Biochemist: A phenylalanine on a target loop, between a lysine and a serine, marks this site on an SCP domain-containing protein from Caprinae.

The target is: MRTLASSPLQKSANRTARTPEAGKARLTEPLRVCGSERFLHPTMILRKKLSYLWTLGLCLVASKSPPKVPSIKDDTFIEECLRFHNEARSNVSPPAADMKYMSWDEALAKTAEAWAKKCKFSHNSCSSKLYECHPTFQYAGENLWLGPLTISAAKFAIDMWYDERKFYDFNTKSCSKICGHYTQVAWADSYKVGCAFAICPNFGSPDSALFVCNYAPAGNYLSTSPYRTGTPCSMCEGDTCENKLCRNKERDKSQRYPNWNPSGTHQLIACNPLYVISVLLTII

The starting 90-residue minibinder is: MDEEDLDLLQLPDVQDLFMLYFDAKEAAGDGDADDADFAEVYALADRLDDDEFRDALRAFRRFAKNLGDDDLARVFRAARRRRRRRLARR

Backbone model:
């Protein structure tokens, strides 16, 4: 199961909705006869309307709570995740000859968000299954972090991942302690990332947050160096160089994945029976 | 659980132990996980120095209490017993 993120210690692990019309004349007998007795008894109608009011009131109170996590579409959040990753990637030691710029991927971000919202501090099982984390990348890498949601939580998480570099021995390709978060951050061939936060009170605090980043192509293949050493950009293979990172216009562009729904089902397909019935009724 | 408990998670070894624990729990499913399922947790815990282990033990105790997680409590007690046996052999 853990082959692709396969460092043995890859962080693994709800009214006044409407007032009834008051003062209705006592024509109750006819109204009662037309089945209005089941719905139009004055006290029963009032209780139903009060129930709607109570329900609407709970919804309005709930909708007034501001969201506490940044959106995966928030340009500031996206920029920060990219900056912190690319700053780390541009400053690896020994220097990297082939480090690609890491750009945002909407499908990976959706996958990360869907997983974060499950509030499980464990790896997503999609990461080792063909095309389950992303529609066009076979496998995806994953880094997880659990902690307090603060304005600087993304930076703190990515820094914590990168600081594992002190446990990595580039010559032996081995870790003296867990370092798979670092090797994924520094994985030259992983040029797409998507990240998300979710609030997870099940970990005991109302500001407990799970931070998930997914990477593609997946890094951390066993017995493989995260990058090739050498003069920065000397092995960019036809890419241009910017800030010690290999840049490619086509590779680095944003792509939309409007039909990618990793938390969802094929509910749009399930609506086909209603569409077919509607078309048949129209023809008949 | 309070801010101090979340601060203990920001110790890298504590966070690593928690991920290994929860990953093992998820892999075992709803059944009881056994000591073999937590082998990676014990391997990491055995490599901690005394200060690191003390912080991990404090975090495990607090989280086991706050989450009502009996397996987490059992695992930290087992890691503590393993460490005491090692120290007794010195």
């Amino acid at each position: 199961m853990r082959t692709l993120a396969s460092s043995p210690l890859q962080k693994s692990a709800n009214r006044t909705a409407r007032t009834p019309e008051a003062g209705k004349a006592r024509l109750t007998e006819p109204l009662r006869v037309c089945g209005s007795e089941r719905f139009l008894h004055p006290t029963m109608i009032l209780r139903k309307k009060l129930s709607y009011l109570w329900t609407l009131g709970l919804c309005l109170v709930a909708s007034k709570s501001p969201p506490k996590v940044p959106s995966i579409k928030d340009d500031t959040f996206i920029e920060e995740c990219l900056r912190f990753h690319n700053e780390a990637r541009s400053n690896v030691s020994p220097p990297a000859a082939d480090m690609k710029y890491m750009s945002w991927d909407e499908a990976l971000a959706k996958t990360a968000e869907a997983w974060a919202k499950k509030c499980k501090f464990s790896h997503n099982s999609c990461s080792s299954k063909l095309y389950e984390c992303h529609p066009t990348f076979q496998y995806a890498g994953e880094n997880l972090w659990l902690g307090p949601l603060t304005i600087s939580a993304a930076k703190f998480a990515i820094d914590m991942w990168y600081d594992e570099r002190k446990f990595y021995d580039f010559n032996t390709k081995s870790c003296s302690k867990i370092c798979g978060h670092y090797t994924q951050v520094a994985w030259a061939d992983s040029y797409k990332v998507g990240c998300a936060f979710a609030i997870c009170p099940n970990f005991g605090s109302p500001d407990s947050a799970l931070f998930v980043c997914n990477y593609a192509p997946a890094g951390n293949y066993l017995s493989t160096s995260p990058y090739r050493t050498g003069t920065p950009c000397s092995m960019c293979e036809g890419d241009t160089c910017e800030n010690k990172l290999c840049r490619n216009k086509e590779r680095d562009k944003s792509q939309r994945y409007p039909n990618w729904n990793p938390s969802g089902t094929h509910q749009l397909i399930a609506c086909n029976p209603l569409y077919v019935i509607s078309v048949l009724l129209t023809i008949i | 659980m309070d801010e101090e408990d979340l601060d203990l998670l920001q110790l890298p070894d504590v966070q690593d132990l928690f991920m290994l624990y929860f990953d093992a729990k998820e892999a075992a499913g709803d059944g009881d996980a056994d000591d073999a399922d937590f082998a990676e947790v014990y391997a990491l815990a055995d490599r901690l120095d005394d200060d690191e282990f003390r912080d991990a033990l404090r975090a495990f105790r607090r989280f086991a209490k706050n989450l009502g997680d009996d397996d987490l409590a059992r695992v930290f007690r087992a890691a503590r017993r393993r460490r005491r046996r090692r120290l007794a052999r010195r």

Structural biologist: That phenylalanine is the target's F121. Every structure and outcome here is a computed prediction, not a measurement.

Biochemist: Binder E26 forms a salt bridge with target K120, while E40 only grazes target P8. Verdict on E26Y/E40W?

Structural biologist: Predicted to be detrimental, so the starting design stays. Y26 lies against target K120 and S122, and W40 against P8. The binder shifts, and its D23 loses a hydrogen bond to the target's H123 backbone. Losing the charge pair may matter, but either mutation could be responsible.

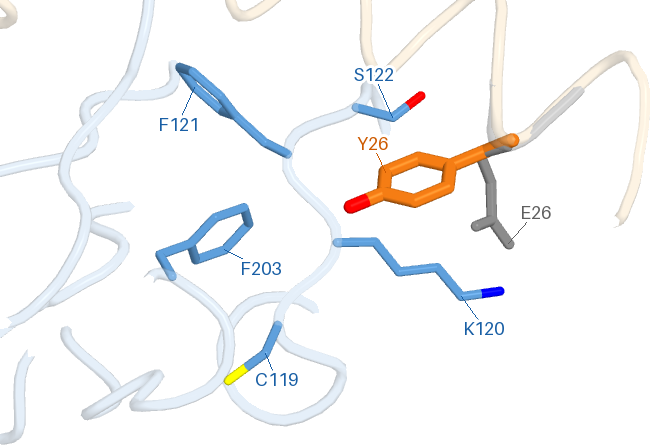
E26Y near target K120, F121 and S122, with the old side chain gray, the new one orange and target residues blue. Only one of the repeated predictions is pictured each time, with dashes for its possible hydrogen bonds; the text follows the consensus of the predictions, so the two can differ.

Biochemist: Binder M19 rests against target F121, H123 and L144. Is complex formation favoured or disfavoured by M19Q?

Structural biologist: Favoured in the prediction, making this the best design so far. With some repositioning, Q19 keeps the F121 and L144 contacts and hydrogen-bonds to H123. Glutamine probably suits this mixed surface because it has methionine's approximate reach but a polar tip.

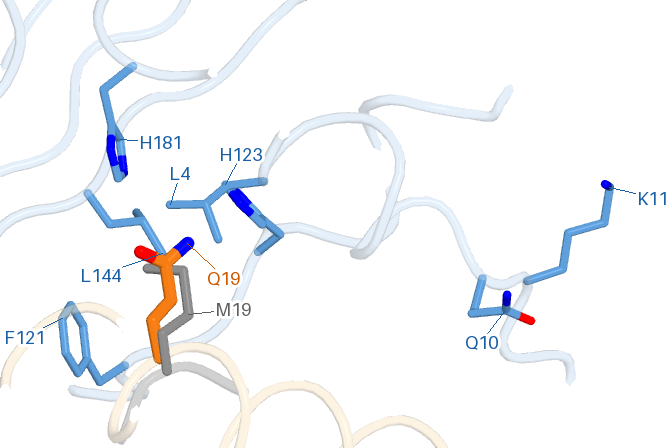
M19Q with target F121, H123, L144 and H181.

Biochemist: Binder Q10 hydrogen-bonds to target W145 and the L146 backbone, and touches F156 and M160. Is Q10F expected to increase affinity?

Structural biologist: No, a decrease is expected, so Q10 stays. F10 meets target W145, P148 and F156 without those hydrogen bonds, and binder Q15 loses contact with target F121 and W145. The rigid ring may be hard to accommodate without moving the binder.

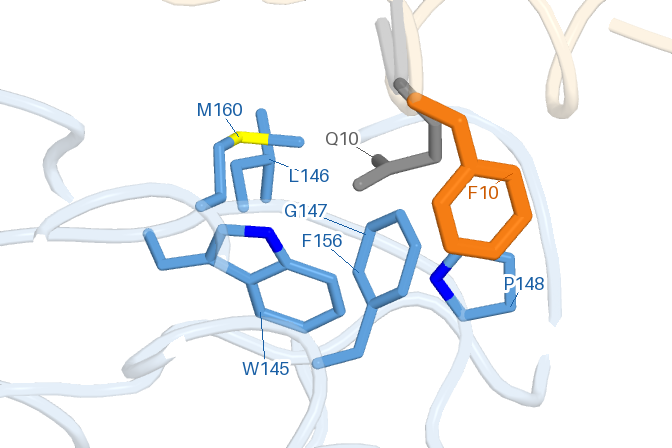
Q10F with target W145, P148, F156 and M160.

Biochemist: Binder A28 has no consistent target contact. How does predicted affinity change with A28L?

Structural biologist: It holds steady, and the mutation is dropped. The binder moves, but L28 finds no lasting partner either, so the extra hydrophobic surface presumably goes unused.

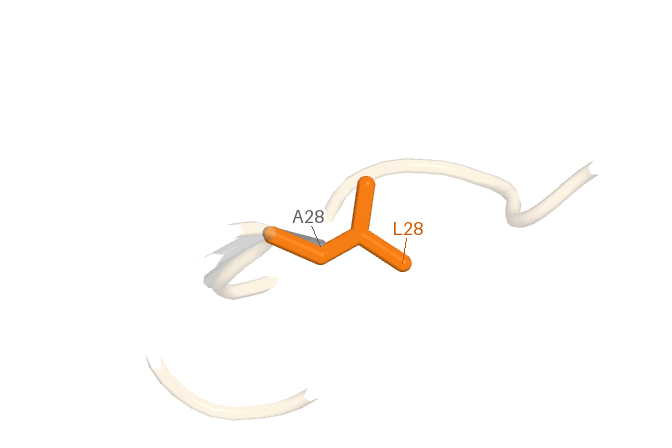
A28L, with no target residue near enough to draw.

Biochemist: Binder L6, in the first helix, touches target P148 and S205. Does L6W hurt or help binding?

Structural biologist: It is predicted to help, and joins M19Q in the best design so far. In an adjusted pose, W6 keeps both contacts and extends to target G147 and S208. A broad indole ring probably covers this patch of small residues better than leucine, and aromatic rings stack well on proline.

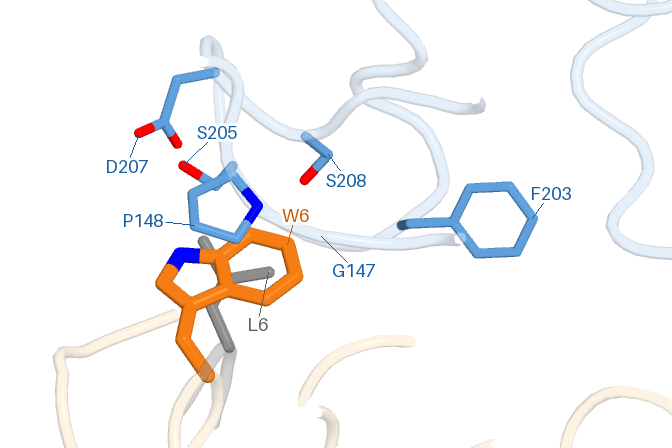
L6W with target G147, P148, S205 and S208.

Biochemist: Binder P12, in the second helix, leans on target M160. Any binding benefit from P12A?

Structural biologist: No predicted benefit or harm, so proline stays. The binder shifts, A12 touches target T16 instead, and binder M1 loses its backbone hydrogen bond to target G204. The M160 contact seems replaceable.

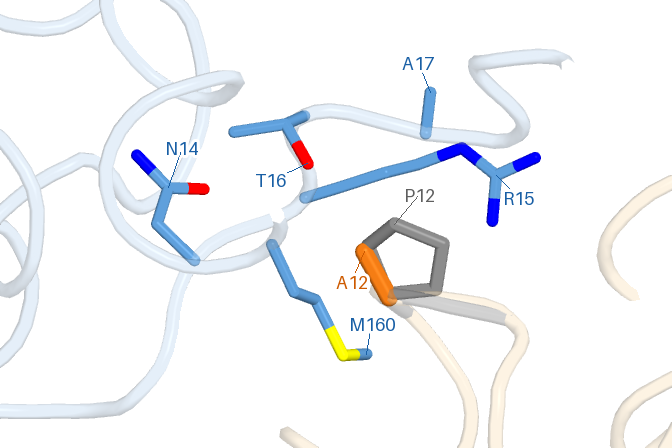
P12A with target T16, A17 and M160.

Biochemist: Binder Q19 hydrogen-bonds to target H123, and L67 touches target F203. Verdict on Q19K/L67W?

Structural biologist: Strongly detrimental in the prediction, and neither is kept. K19 still touches H123 but hydrogen-bonds to target H181 instead, while W67 adds a hydrogen bond to the F203 backbone. The binder moves, losing the bond from its M1 to target G204. Lysine's charge or tryptophan's bulk could be the cost, but the pair cannot be separated.

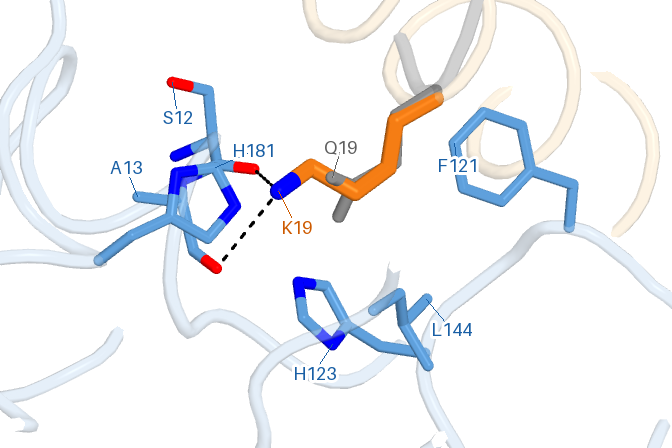
Q19K with target F121, H123, L144 and H181.

Biochemist: Binder F18 sits against target F121. Is complex formation favoured or disfavoured by F18L?

Structural biologist: Neither, according to the prediction, so F18 stays. L18 still touches F121, which suggests that an aliphatic side chain suffices here. Binder Q15 loses contact with F121, while binder F63 reaches target F203.

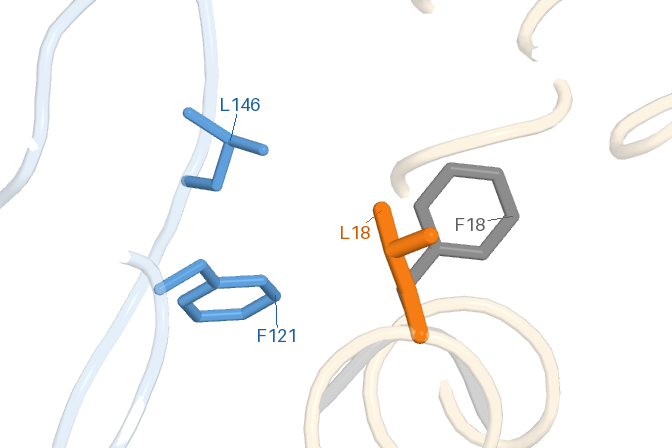
F18L with target F121 and L146.

Biochemist: Binder L11, in a loop, only brushes target M160. Is L11I expected to increase affinity?

Structural biologist: No change is expected, and leucine remains. Despite a shift in pose, I11 is just as marginal, so the different branching probably has little to act on.

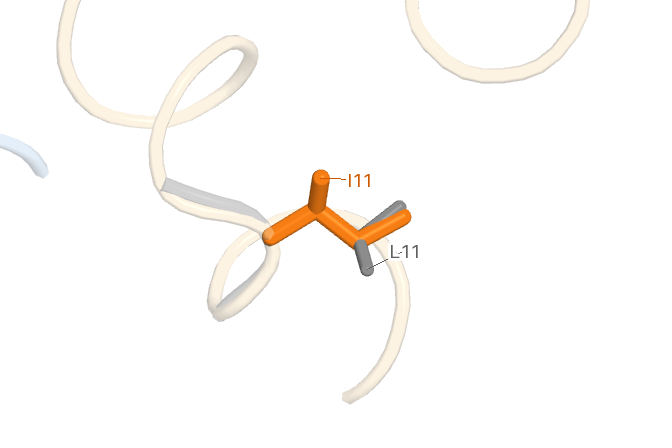
L11I, with no target residue within drawing range.

Biochemist: Binder L9 contacts target L146, and E26 still pairs with target K120. What happens to predicted affinity with L9F/E26M?

Structural biologist: It falls sharply, and both are discarded. F9 keeps L146 and adds target F121, while M26 leaves K120 for target W115 and S122. As with E26Y/E40W, the salt bridge disappears. That suggests the negative charge matters, although neither design changes E26 alone.

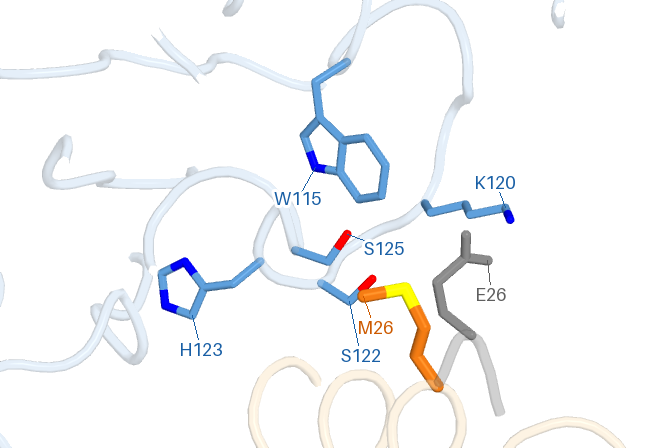
E26M with target W115, K120 and S122.

Biochemist: Binder Q10 retains its hydrogen bonds to target W145 and the L146 backbone. Does Q10G hurt or help?

Structural biologist: Predicted binding is about the same, so Q10 stays. The binder shifts, and G10 merely grazes target M160. Those hydrogen bonds apparently contribute little overall, which makes bulk or shape the likelier explanation for Q10F.

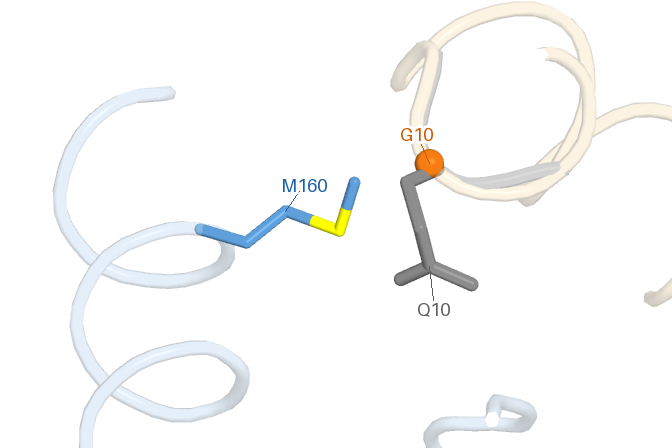
Q10G with target M160.

Biochemist: Binder Q15 hydrogen-bonds to the target's L146 backbone and touches F121, W145 and M160. Binder Q19 bonds to target H123. Any binding benefit from Q15Y/Q19R?

Structural biologist: None. The pair is a large predicted liability and is dropped. Y15 bonds to the target's L144 backbone instead and touches F121 and H181, while R19 scarcely reaches F121 or H123. The binder moves, and its Q10 leaves target W145. As with Q19K/L67W, a positive side chain replaces Q19 and the H123 bond goes, but the tyrosine could also be responsible.

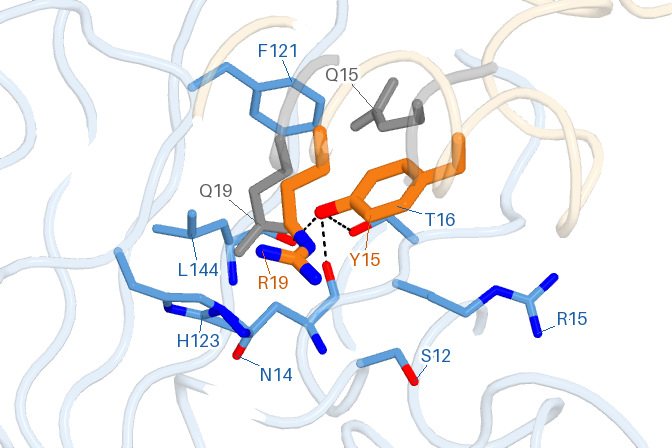
Q15Y/Q19R with target F121, H123 and L144.

Biochemist: Back to binder P12, against target M160. Verdict on P12S?

Structural biologist: Predicted to be neutral, so it is not adopted. The pose changes, and S12 has no persistent target contact. Together with P12A, this suggests that the proline ring is dispensable.

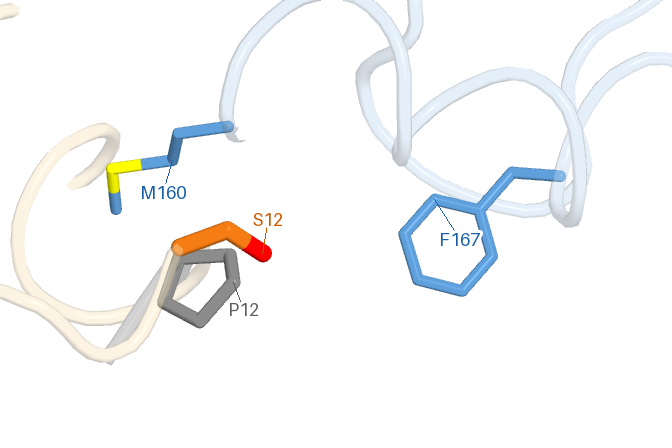
P12S with target M160 and F167.

Biochemist: Binder Q10 lies against target W145 and F156, with hydrogen bonds to W145 and the L146 backbone. Binder F18 touches target F121. Is complex formation favoured or disfavoured by Q10L/F18I?

Structural biologist: Favoured in the prediction, and both enter the best design so far. L10 gives up the hydrogen bonds but stays against W145 and F156, and I18 keeps F121. Leucine may fit that aromatic patch without phenylalanine's bulk, though neither mutation appears alone, so neither can take the credit. Binder F63 reaches target F203, but it also does so with the neutral F18L.

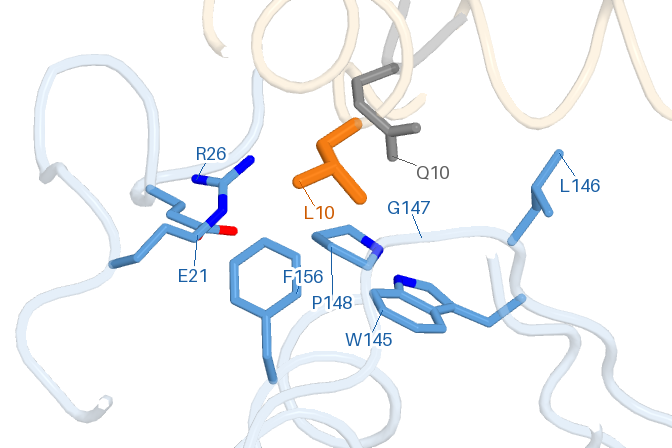
Q10L with target W145, L146, P148 and F156.

Biochemist: Binder F22 touches both F121 and F203 of the target. Is F22Q expected to increase affinity?

Structural biologist: No, a large decrease is expected, so F22 stays. Q22 touches target F121 and S122 but loses F203, and the binder shifts. The ring probably links the two target phenylalanines through hydrophobic packing that a polar amide cannot supply.

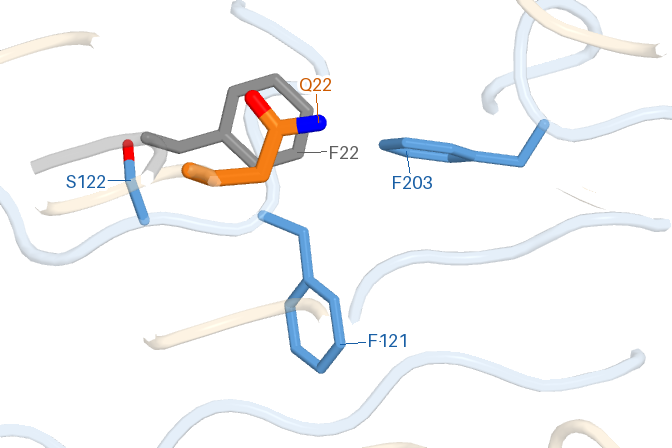
F22Q with target F121, S122 and F203.

Biochemist: Which design is best overall?

Structural biologist: The one carrying L6W/Q10L/F18I/M19Q. Its predicted binding is far better than the starting design's, and the interface is modelled with confidence.

Its sequence is: MDEEDWDLLLLPDVQDLIQLYFDAKEAAGDGDADDADFAEVYALADRLDDDEFRDALRAFRRFAKNLGDDDLARVFRAARRRRRRRLARR

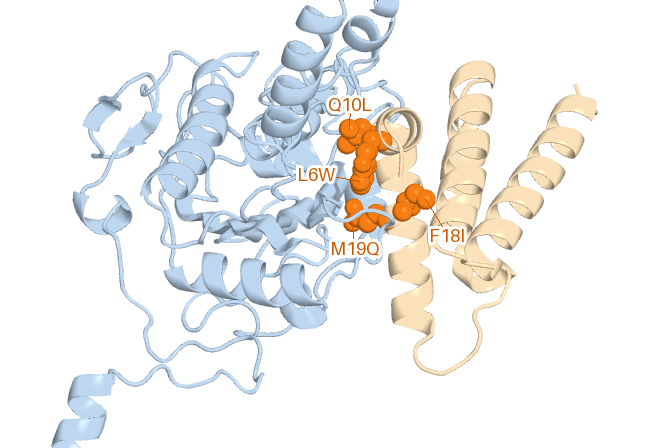
The final complex, with the target pale blue, the binder pale orange and the mutated side chains as orange spheres.

Biochemist: What does this target want from a binder?

Structural biologist: The predictions favour hydrophobic packing with well-placed polar partners. The clearest evidence is for binder F22 between target F121 and F203, a broad aromatic at binder position 6 over target G147 and P148, and a neutral glutamine at binder position 19 bonding to target H123. They also favour, as a pair, aliphatic side chains at binder positions 10 and 18, against the target's W145/F156 patch and F121 respectively.

Keeping binder E26 paired with target K120, and binder Q15 bonded to the target's L146 backbone, looks prudent, though that evidence comes from double mutations. Binder positions 11, 12 and 28 tolerate the substitutions tried without predicted gain. The predictions argue against phenylalanine at binder position 10, a polar amide at 22 and, less certainly, a positive charge at 19 or an uncharged residue at 26.